# Binding a MoaD/ThiS family protein: a minibinder followed change by change

Target, a MoaD/ThiS family protein from unclassified Chloroflexota (possibly one domain of it): MIFHMTKEDVVHLTVEFTGIAKDIAGQKEILIEMASEDTYHHVVSRLAELYPNLVNILIAPDKKNFLSSNLFIINDEMTEPIFIMDKHPRDGDRLTLLSVMTGG
Starting binder, an 86-residue minibinder: MRKLVQDSNYPNGSSLRVYEENNKFTSEVKTKKKVQVIDLPIKKEPNSIPKFGFVEYRDKIYVFAFDLTKKIVYIFGPGKFVEIKL

Predicted starting complex, target first:
């Protein structure tokens, strides 16, 4: 049977959690749907909504940005980190949330 | 003459030490399973010392160098060197 998702330009993303984010989320990954016009800021906001306990640990209080050295990489490529958060994720991408251990 | 430019210890017991020698950087990452030395072929600038970090992902160690003055991130890993302008 048949129903249609009649949404314009839906983007399907897999978000993988690592380290403390995985412990807080309670799962390895989640499938989410975003609008095609959504940016990585919107993805962060969606994660803050779904996992409020990430806020103030990995996600900034504004719920739009990561704190410090937390970032996404795309499709398991460490050389493809996302630093420009106004860009748009692409349908089918796998985003992995990494926490870089920095000093200071 | 090797100069220590960063010495960081983390709650999980890991550590990152970064040395400067001959205007180049070398990192030593120590985890509970291994110690890995990684040459960082970035040229030292007089007015810019990056902040260094590392991540272990799928059993590989990657060292990040964040130079916010130049707005560049360098990533070093197994057989890889990437320079990303912010």
């Amino acid at each position: 049977m048949i129903f249609h998702m009649t949404k314009e330009d839906v983007v399907h993303l897999t978000v993988e959690f690592t380290g403390i984010a995985k412990d807080i989320a309670g799962q390895k990954e989640i499938l989410i749907e975003m609008a095609s016009e959504d940016t990585y800021h919107h993805v962060v906001s969606r994660l803050a909504e779904l996992y409020p306990n990430l806020v103030n640990i990995l996600i900034a209080p504004d719920k739009k940005n990561f704190l410090s050295s937390n970032l996404f990489i795309i499709n398991d490529e460490m050389t493809e980190p996302i630093f420009i958060m106004d860009k748009h994720p692409r349908d089918g991408d796998r985003l992995t949330l990494l926490s870089v251990m920095t000093g200071g | 003459m090797r100069k220590l430019v960063q010495d960081s210890n983390y709650p999980n017991g890991s550590s990152l030490r970064v040395y400067e020698e001959n205007n180049k950087f070398t990192s030593e990452v120590k985890t509970k399973k291994k110690v890995q030395v990684i040459d960082l072929p970035i040229k030292k600038e007089p007015n810019s010392i990056p902040k260094f970090g590392f991540v272990e992902y799928r059993d590989k160690i990657y060292v990040f160098a964040f130079d916010l003055t130049k707005k560049i991130v360098y990533i070093f890993g197994p057989g890889k060197f990437v320079e990303i302008k912010l």

MoaD and ThiS proteins are small, ubiquitin-like sulfur carriers that end in a Gly-Gly tail. The site here includes that tail, Met101 to Gly104 of the target. Beside it lies a nonpolar surface made by Leu71, Ile73, Met78, Leu98 and Val100, with two acids, Glu16 and Asp76, and a loop carrying Thr79, Pro81 and Phe83.

The starting binder met the tail with Tyr10, Lys51 and Phe54, the nonpolar surface with Val55, Tyr57, Tyr62, Phe64 and Phe66, and the loop with Val73, Ile75, Val82, Ile84 and Leu86. Its Arg58 paired with Asp76.

Everything below is computed: the structures are models, and each verdict comes from a model's score of the interface, not from a laboratory measurement.

## Phe66Val and Ile75Trp

In the starting design, the binder's Phe66 on strand 6 packed against target Val100, and Ile75 on strand 7 packed against target Pro81. This candidate made position 66 Val and position 75 Trp.

The Phe66Val, Ile75Trp variant was predicted to bind the target far worse, so the starting design remained the running best. Neither new side chain could be placed reliably, so its contacts can't be read. A smaller residue at 66 and a bulkier one at 75 may both have fitted poorly, but the pair doesn't separate them.

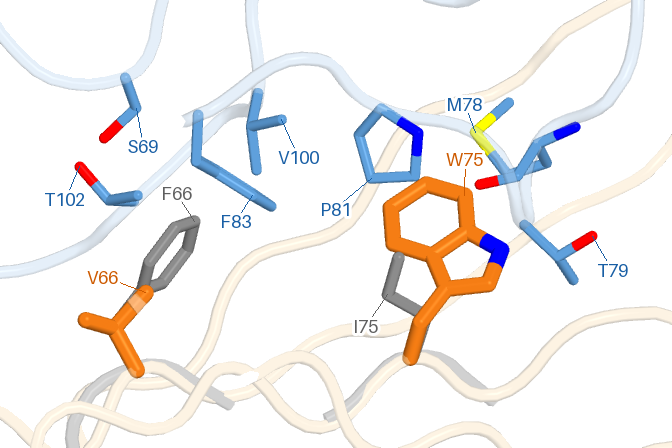
Phe66Val and Ile75Trp laid onto the earlier design's pose, old side chains gray, new ones orange, and target residues including Met78, Pro81, Phe83 and Val100 blue. These views use one predicted model apiece and draw its polar contacts as dashes; the text follows the consensus of the predictions, so the two can differ.

## Ser27Lys and Tyr57His

Ser27, on strand 3, had no steady contact with the target. Tyr57, on strand 5, hydrogen-bonded to target Glu16 and Asp76 and packed on Ile73, Met78, Thr96 and Leu98.

Ser27Lys with Tyr57His made predicted binding weaker, and neither change was kept. His57 held its hydrogen bond to Asp76 and its packing on Met78 and Leu98, but lost Glu16, Ile73 and Thr96. Binder Arg58 gained a salt bridge with Glu16. Lys27 still touched nothing steadily. The smaller, more polar ring probably covered the nonpolar surface less well.

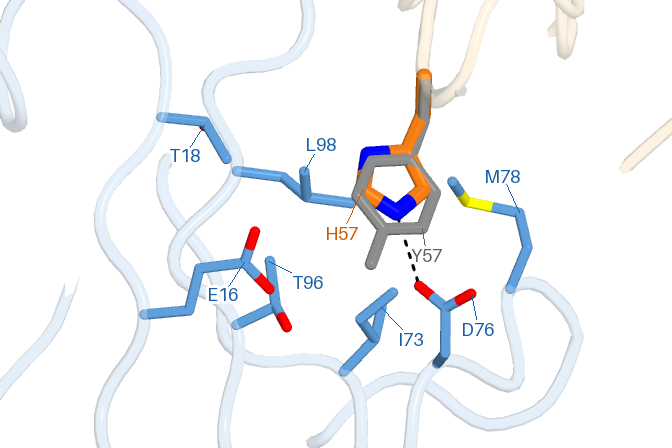
Close-up of Tyr57His, with target residues including Glu16, Ile73, Asp76, Met78 and Leu98.

## Lys51Asn and Tyr57Lys

Lys51, on strand 5, packed on target Gly103. Tyr57 was again the residue bonded to Glu16 and Asp76 and packed on Ile73, Met78, Thr96 and Leu98.

This candidate was predicted to associate less readily with the target than the running best, and it was set aside. Asn51 hydrogen-bonded to the backbone of Gly103. Lys57 formed a salt bridge with Asp76 but packed only on Thr96. Nearby, Val55 lost Met78 and Arg58 lost its packing on Asp76, while Phe66 gained Thr102. A charged chain at 57 likely suits the acid but not the nonpolar residues around it.

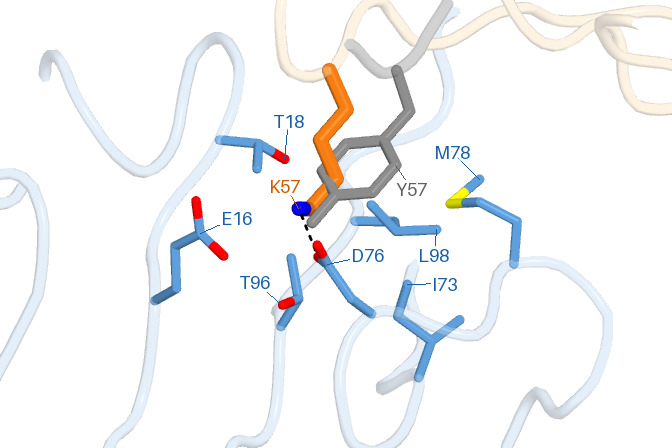
Close-up of Tyr57Lys, with target residues including Glu16, Ile73, Asp76, Thr96 and Leu98.

## Phe64Ile and Phe66Met

These neighbors in the binder's strand 6 both faced the nonpolar surface: Phe64 packed on target Met78 and Val100, Phe66 on Val100.

With Phe64Ile and Phe66Met, predicted binding weakened greatly, and both Phe residues stayed. Ile64 reached only Val100, and Met66 made just a faint contact with Thr102. Val55 also lost Met78. The likely reason is the loss of two broad aromatic side chains from a nonpolar area.

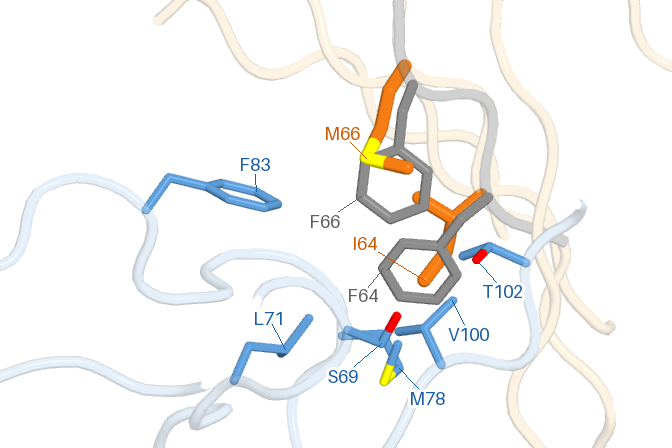
Close-up of Phe64Ile and Phe66Met, with target residues including Leu71, Met78, Phe83 and Val100.

## Val73Thr and Leu86Val

Val73, on strand 7, and Leu86, in the loop at the binder's end, both packed on target Phe83.

The Val73Thr, Leu86Val variant was predicted to bring no gain and no loss, and it was not carried forward. Thr73 and Val86 both still packed on Phe83, which fits the level result.

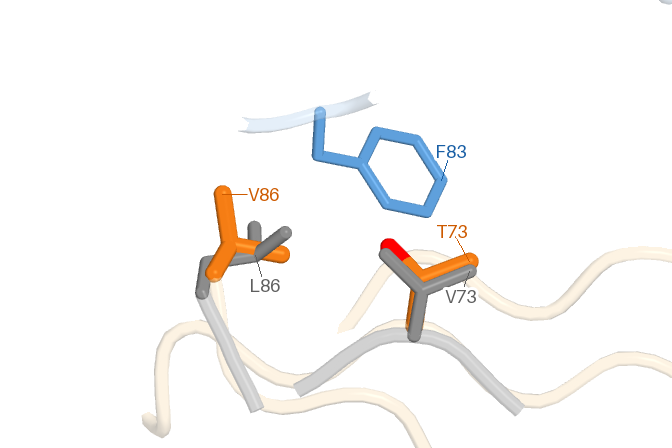
Close-up of Val73Thr and Leu86Val, with target residue Phe83.

## Lys80Leu and Leu86Val

Lys80, on strand 8, came only loosely near target Glu77 and Thr79. Leu86 packed on Phe83.

Lys80Leu with Leu86Val made predicted binding stronger, and both changes were carried forward as the new running best. Leu80 packed on Met78, and Val86 kept Phe83. Val55 exchanged its contact with Met78 for one with Val100. A nonpolar side chain beside Met78 is a plausible source of the gain, though the two changes arrived together.

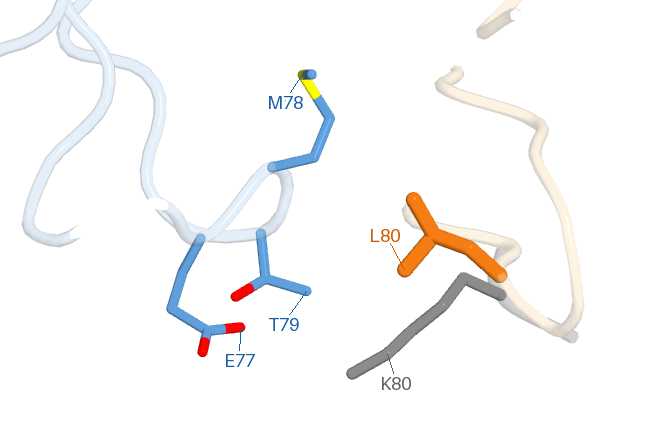
Close-up of Lys80Leu, with target residues Glu77, Met78 and Thr79.

## Gly53Asp and Phe54Gln

On strand 5, Gly53 lay lightly against target Val100, Met101 and Thr102. Phe54 paired backbone to backbone with Met101 and packed on it.

This candidate was predicted to associate far less readily than the running best, which stood unchanged. Asp53 gained hydrogen bonds to Ser69 and Thr102 and packed on Val100, but Gln54 lost the pairing and packing at Met101. Tyr10 lost its hydrogen bonds to the backbone of Met101 and Thr102, and Lys51 lost Gly103. Phe64 gained Phe83. The new polar contacts probably did not repay the loss along the tail.

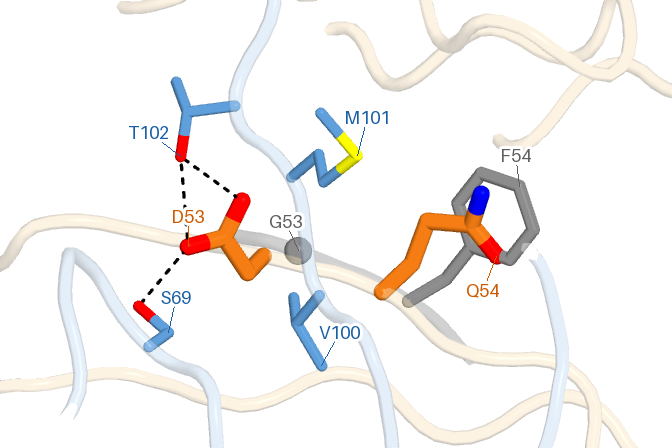
Close-up of Gly53Asp and Phe54Gln, with target residues Ser69, Val100, Met101 and Thr102.

## Val55Gln and Tyr57Arg

In the running best, Val55 packed on target Leu98 and Val100. Tyr57 packed on Ile73, Met78, Thr96 and Leu98 and hydrogen-bonded to Asp76.

With Val55Gln and Tyr57Arg, predicted binding weakened greatly, and the pair was dropped. The model gave no trustworthy placement for either new residue. Putting a polar and a charged side chain against largely nonpolar neighbors is a likely cause, with the share of each unknown.

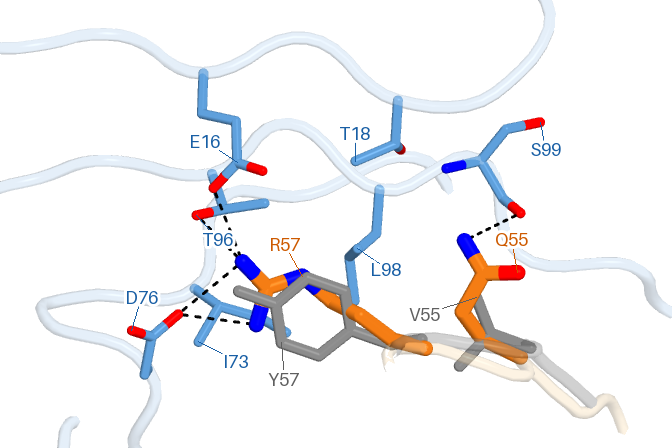
Close-up of Val55Gln and Tyr57Arg, with target residues including Ile73, Asp76, Thr96 and Leu98.

## Phe52Tyr and Ile75Pro

Phe52, on strand 5, paired backbone to backbone with target Gly103. Ile75 packed on Pro81.

The Phe52Tyr, Ile75Pro variant was predicted to bind the target far worse, and the running best held its place. Tyr52 kept only light contact with Met101, Thr102 and Gly103, without the backbone pairing. Pro75 packed on Met78 instead of Pro81. Arg58 lost its packing on Asp76, and Ile84 lost Phe83. These losses fit the fall, but they can't be assigned to one change.

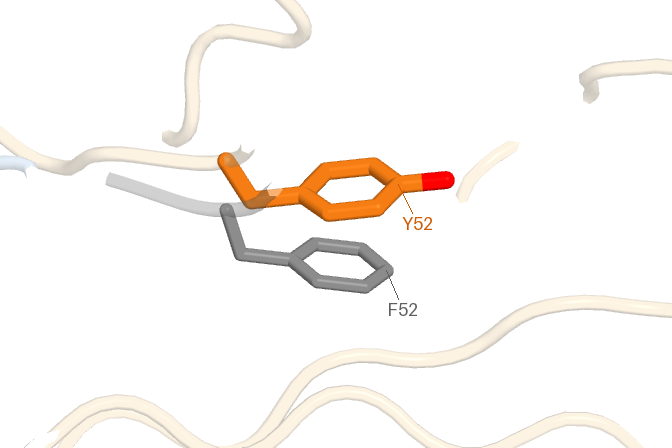
Close-up of Phe52Tyr, with no target residue close enough to be drawn.

## Ser8Asn and Val63Thr

Ser8, on strand 1, sat at the margin near target Gly103 and Gly104. Val63, on strand 6, had no steady contact.

Ser8Asn with Val63Thr made predicted binding no different, and the running best was retained. Asn8 stayed lightly near Gly103, and Thr63 still had no steady partner. Tyr10 lost its hydrogen bond to the backbone of Met101 and Val55 lost Val100, so the contacts alone don't explain why the prediction held level.

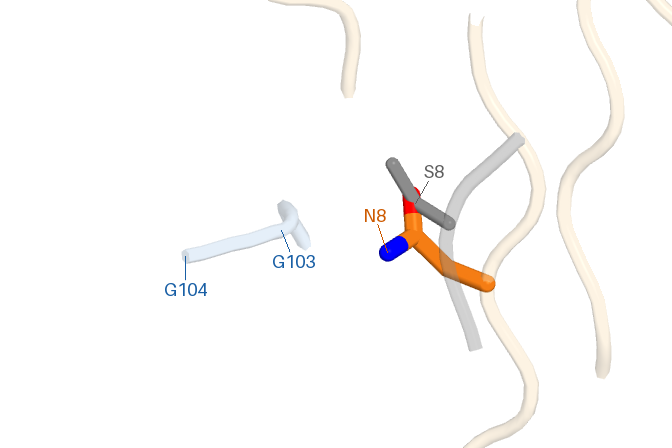
Close-up of Ser8Asn, with target residues Gly103 and Gly104.

## Tyr10Asn and Ile75Phe

Tyr10, on strand 1, packed on target Met101 and Thr102, and its side chain hydrogen-bonded to their backbone. Ile75 packed on Pro81.

This candidate was predicted to associate far less readily than the running best, and neither change was adopted. Both new side chains lacked a dependable position in the model. Asn is much smaller than Tyr and has no aromatic ring to lay on the tail, which may have contributed alongside the bulkier Phe75.

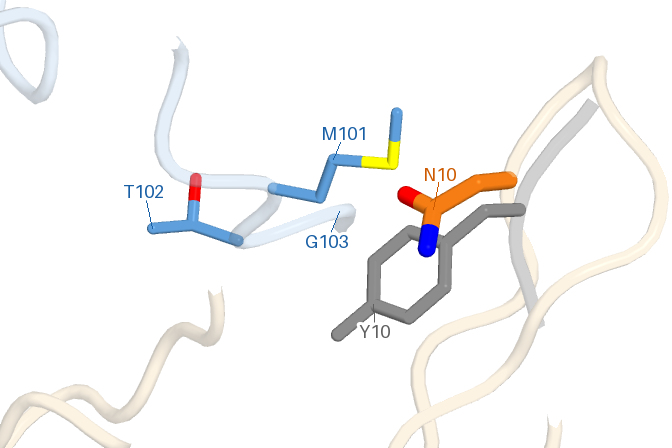
Close-up of Tyr10Asn, with target residues Met101, Thr102 and Gly103.

## Phe54Leu and Phe64Tyr

Phe54 held the backbone pairing and packing at target Met101. Phe64 packed on Met78 and Val100.

With Phe54Leu and Phe64Tyr, predicted binding weakened greatly, and the running best kept both Phe residues. Yet Leu54 and Tyr64 retained all those contacts. Asn12 gained packing on Met101, while Leu80 lost Met78. The contact changes are too small to account for so large a drop.

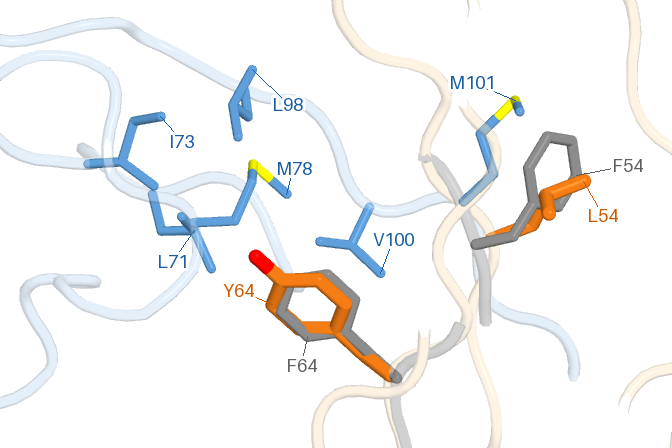
Close-up of Phe54Leu and Phe64Tyr, with target residues including Leu71, Met78, Val100 and Met101.

## Gln6Leu and Phe64Tyr

Gln6, on strand 1, lay lightly near target Gly103. Phe64 packed on Met78 and Val100.

The Gln6Leu, Phe64Tyr variant was predicted to bind the target worse, and it was not kept. Leu6 packed on Gly103, and Tyr64 kept both its partners. Elsewhere, Tyr10 lost its hydrogen bond to the backbone of Met101, Lys51 lost Gly103 and Val55 lost Val100. Tyr adds a polar group where the neighbors are nonpolar, a possible but unproven reason.

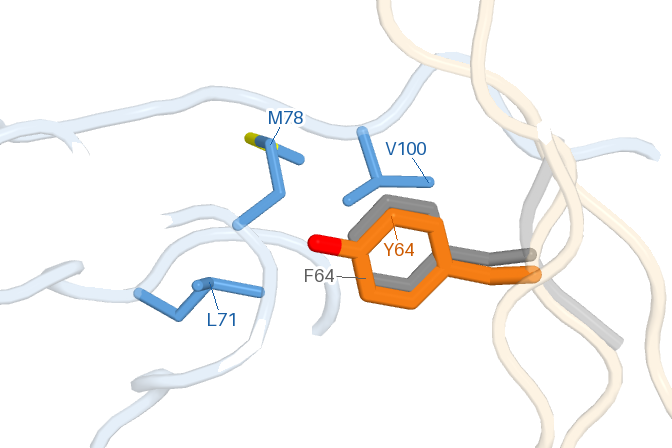
Close-up of Phe64Tyr, with target residues Leu71, Met78 and Val100.

## Arg58Tyr and Val73Leu

Arg58, in a loop, formed a salt bridge with target Asp76 and packed on it, although the like-charged Arg94 was close. Val73 packed on Phe83.

Arg58Tyr with Val73Leu made predicted binding weaker, so Arg58 and Val73 remained. Tyr58 hydrogen-bonded to Glu16, as Tyr57 now did too, and Leu73 still packed on Phe83. Val55 lost Val100. Losing a positive charge beside Asp76 probably mattered, though Leu73 can't be excluded.

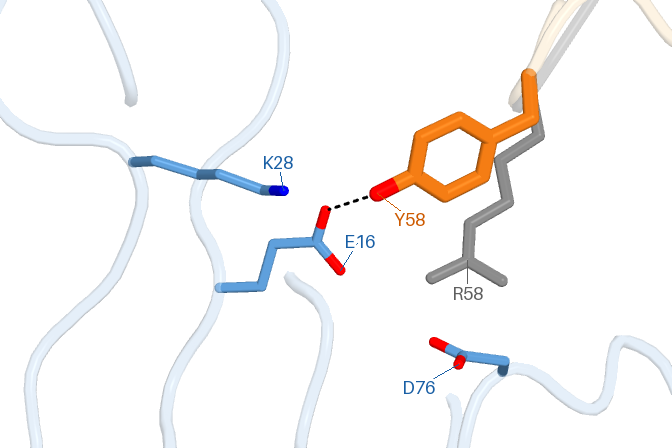
Close-up of Arg58Tyr, with target residues Glu16, Lys28 and Asp76.

## Phe54Trp and Val73Tyr

Phe54 made the backbone pairing with target Met101 and packed on it. Val73 packed on Phe83.

This candidate was predicted to associate less readily than the running best, which was left as it was. Trp54 and Tyr73 kept the contacts of the residues they replaced, and Phe64 gained Leu71. However, Val55 lost Leu98 and Tyr57 lost Met78. Two larger side chains may have disturbed their surroundings.

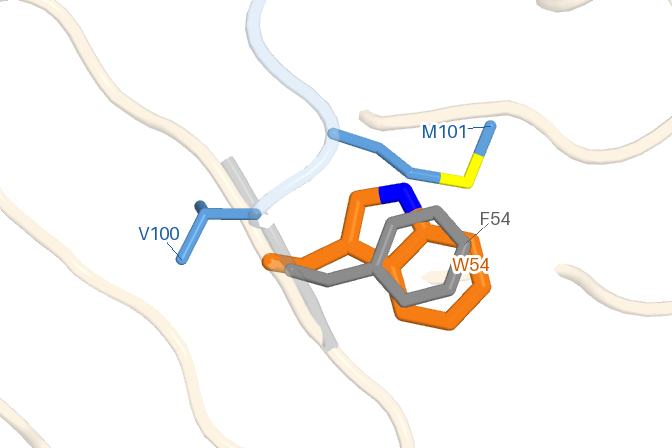
Close-up of Phe54Trp, with target residues Val100 and Met101.

## Ile38Arg and Tyr57Phe

Ile38, on strand 4, had no steady contact with the target. Tyr57 packed on Ile73, Met78, Thr96 and Leu98 and hydrogen-bonded to Asp76.

With Ile38Arg and Tyr57Phe, predicted binding improved, and both changes joined the running best. Phe57 kept all four packing partners and packed on Asp76 in place of the hydrogen bond. Arg58 gained a salt bridge with Glu16 but lost its packing on Asp76. Arg38 still made no steady contact. A fully nonpolar ring probably suits this surface, although Arg38's share is unknown.

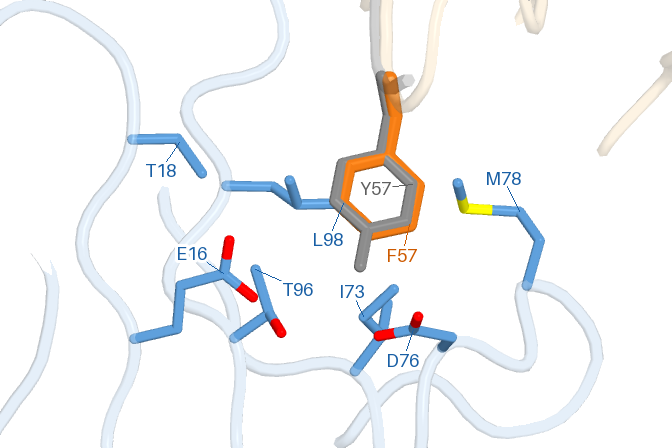
Close-up of Tyr57Phe, with target residues including Glu16, Ile73, Asp76, Met78 and Leu98.

## Asn12Asp and Leu80Val

Asn12, in a loop, was only loosely near target Met101. Leu80 packed on Met78.

The Asn12Asp, Leu80Val variant was predicted to bring no gain and no loss, and the running best kept Asn12 and Leu80. Asp12 remained loosely near Met101, while Val80 packed on Thr79 instead of Met78. Both side chains at 80 are nonpolar, which may be why the exchange cost nothing.

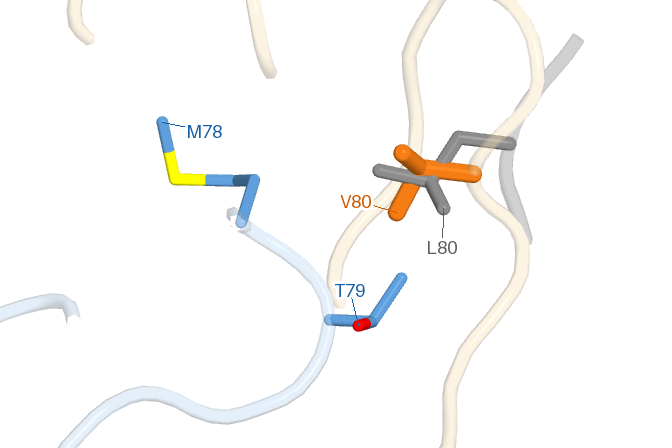
Close-up of Leu80Val, with target residues Met78 and Thr79.

## Val73Ala and Val82Leu

Val73 packed on target Phe83. Val82, on strand 8, packed on Thr79.

Val73Ala with Val82Leu made predicted binding stronger, and both changes were carried forward. Ala73 had no steady contact, but Leu82 packed on Pro81 as well as Thr79. Phe64 gained Leu71 and Phe83, and Phe66 gained Phe83, while Phe57 lost Met78. The larger Leu82 and the smaller Ala73 may each have helped; the pair leaves that open.

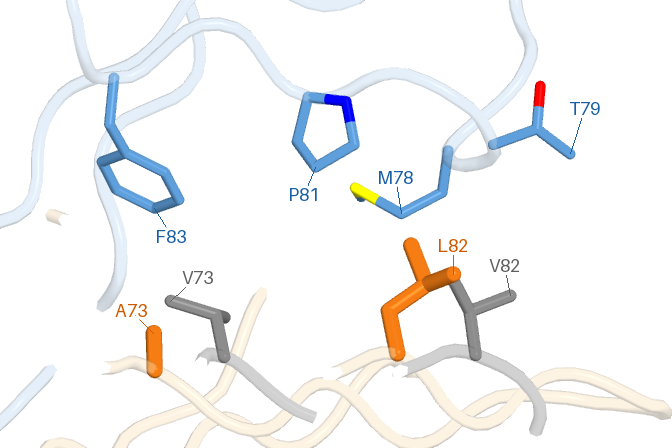
Close-up of Val73Ala and Val82Leu, with target residues Met78, Thr79, Pro81 and Phe83.

## Arg58Tyr and Ile75Trp

Arg58 now formed salt bridges with target Glu16 and Asp76, still close to Arg94. Ile75 packed on Met78 and Pro81.

This candidate was predicted to associate far less readily than the running best, and it was rejected. Neither Tyr58 nor Trp75 had a reliable modelled position. Loss of the positive charge and the bulk of Trp are both plausible causes.

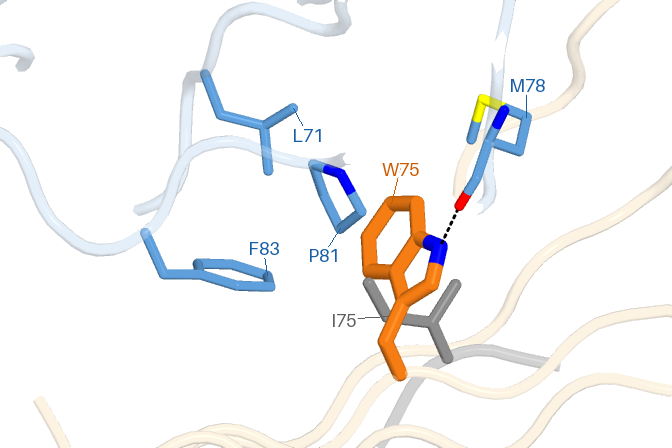
Close-up of Ile75Trp, with target residues Leu71, Met78, Pro81 and Phe83.

## The overall best design

That was the last candidate, so the design carrying Val73Ala and Val82Leu finished as the overall best. It differs from the start by Ile38Arg, Tyr57Phe, Val73Ala, Lys80Leu, Val82Leu and Leu86Val. It was predicted to bind far better than the start, with a confidently modelled interface.

Final binder: MRKLVQDSNYPNGSSLRVYEENNKFTSEVKTKKKVQVRDLPIKKEPNSIPKFGFVEFRDKIYVFAFDLTKKIAYIFGPGLFLEIKV

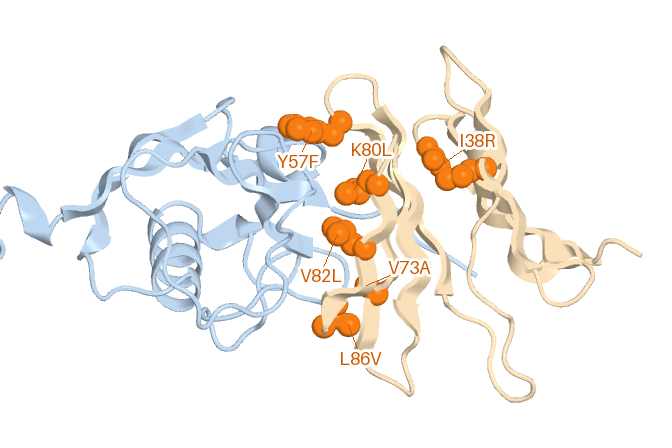
The whole final complex, target pale blue and binder pale orange, with the side chains that differ from the start as orange spheres.

## What this target wants from a binder

The predictions favor a nonpolar, largely aromatic center. Position 57 gives the clearest lesson: Phe was in an improved design, while His, Lys and Arg were all in weaker ones. Phe64 and Phe66 also appear worth keeping, since Ile or Tyr at 64 and Val or Met at 66 all came with losses. Val55 belongs to the same surface, and its one polar replacement, Gln, fell along with Arg57.

At the target's tail, the predictions favor Tyr10 and Phe54. Gln, Leu and Trp at 54 all appeared in weaker designs, even though Leu and Trp kept the Met101 contacts. The evidence for Tyr10 is a single paired trial.

Beside the acids, a positive charge at 58 is favored: Arg faces Glu16 and Asp76, and Tyr was in a losing pair twice. That charge belongs at 58, not at 57.

Toward Met78 and the loop from Thr79 to Phe83, medium-sized nonpolar side chains are favored. Ile75 looks especially sensitive, as Trp, Phe and Pro all accompanied large losses. Leu80 came in with a gain, and Val there was about as good. Leu82 is favored together with Ala73. Position 73 seems to prefer a small residue: Thr held level, while Leu and Tyr were in weaker designs. Val86 keeps the Phe83 contact and appears well tolerated.

The main things to avoid are charge or added polarity within the nonpolar center, bulk at 75 and probably at 73, and changes that cost contacts along the tail. Nearly all of this rests on paired changes, so single changes at 54, 64, 73 and 75 would be the most useful next checks.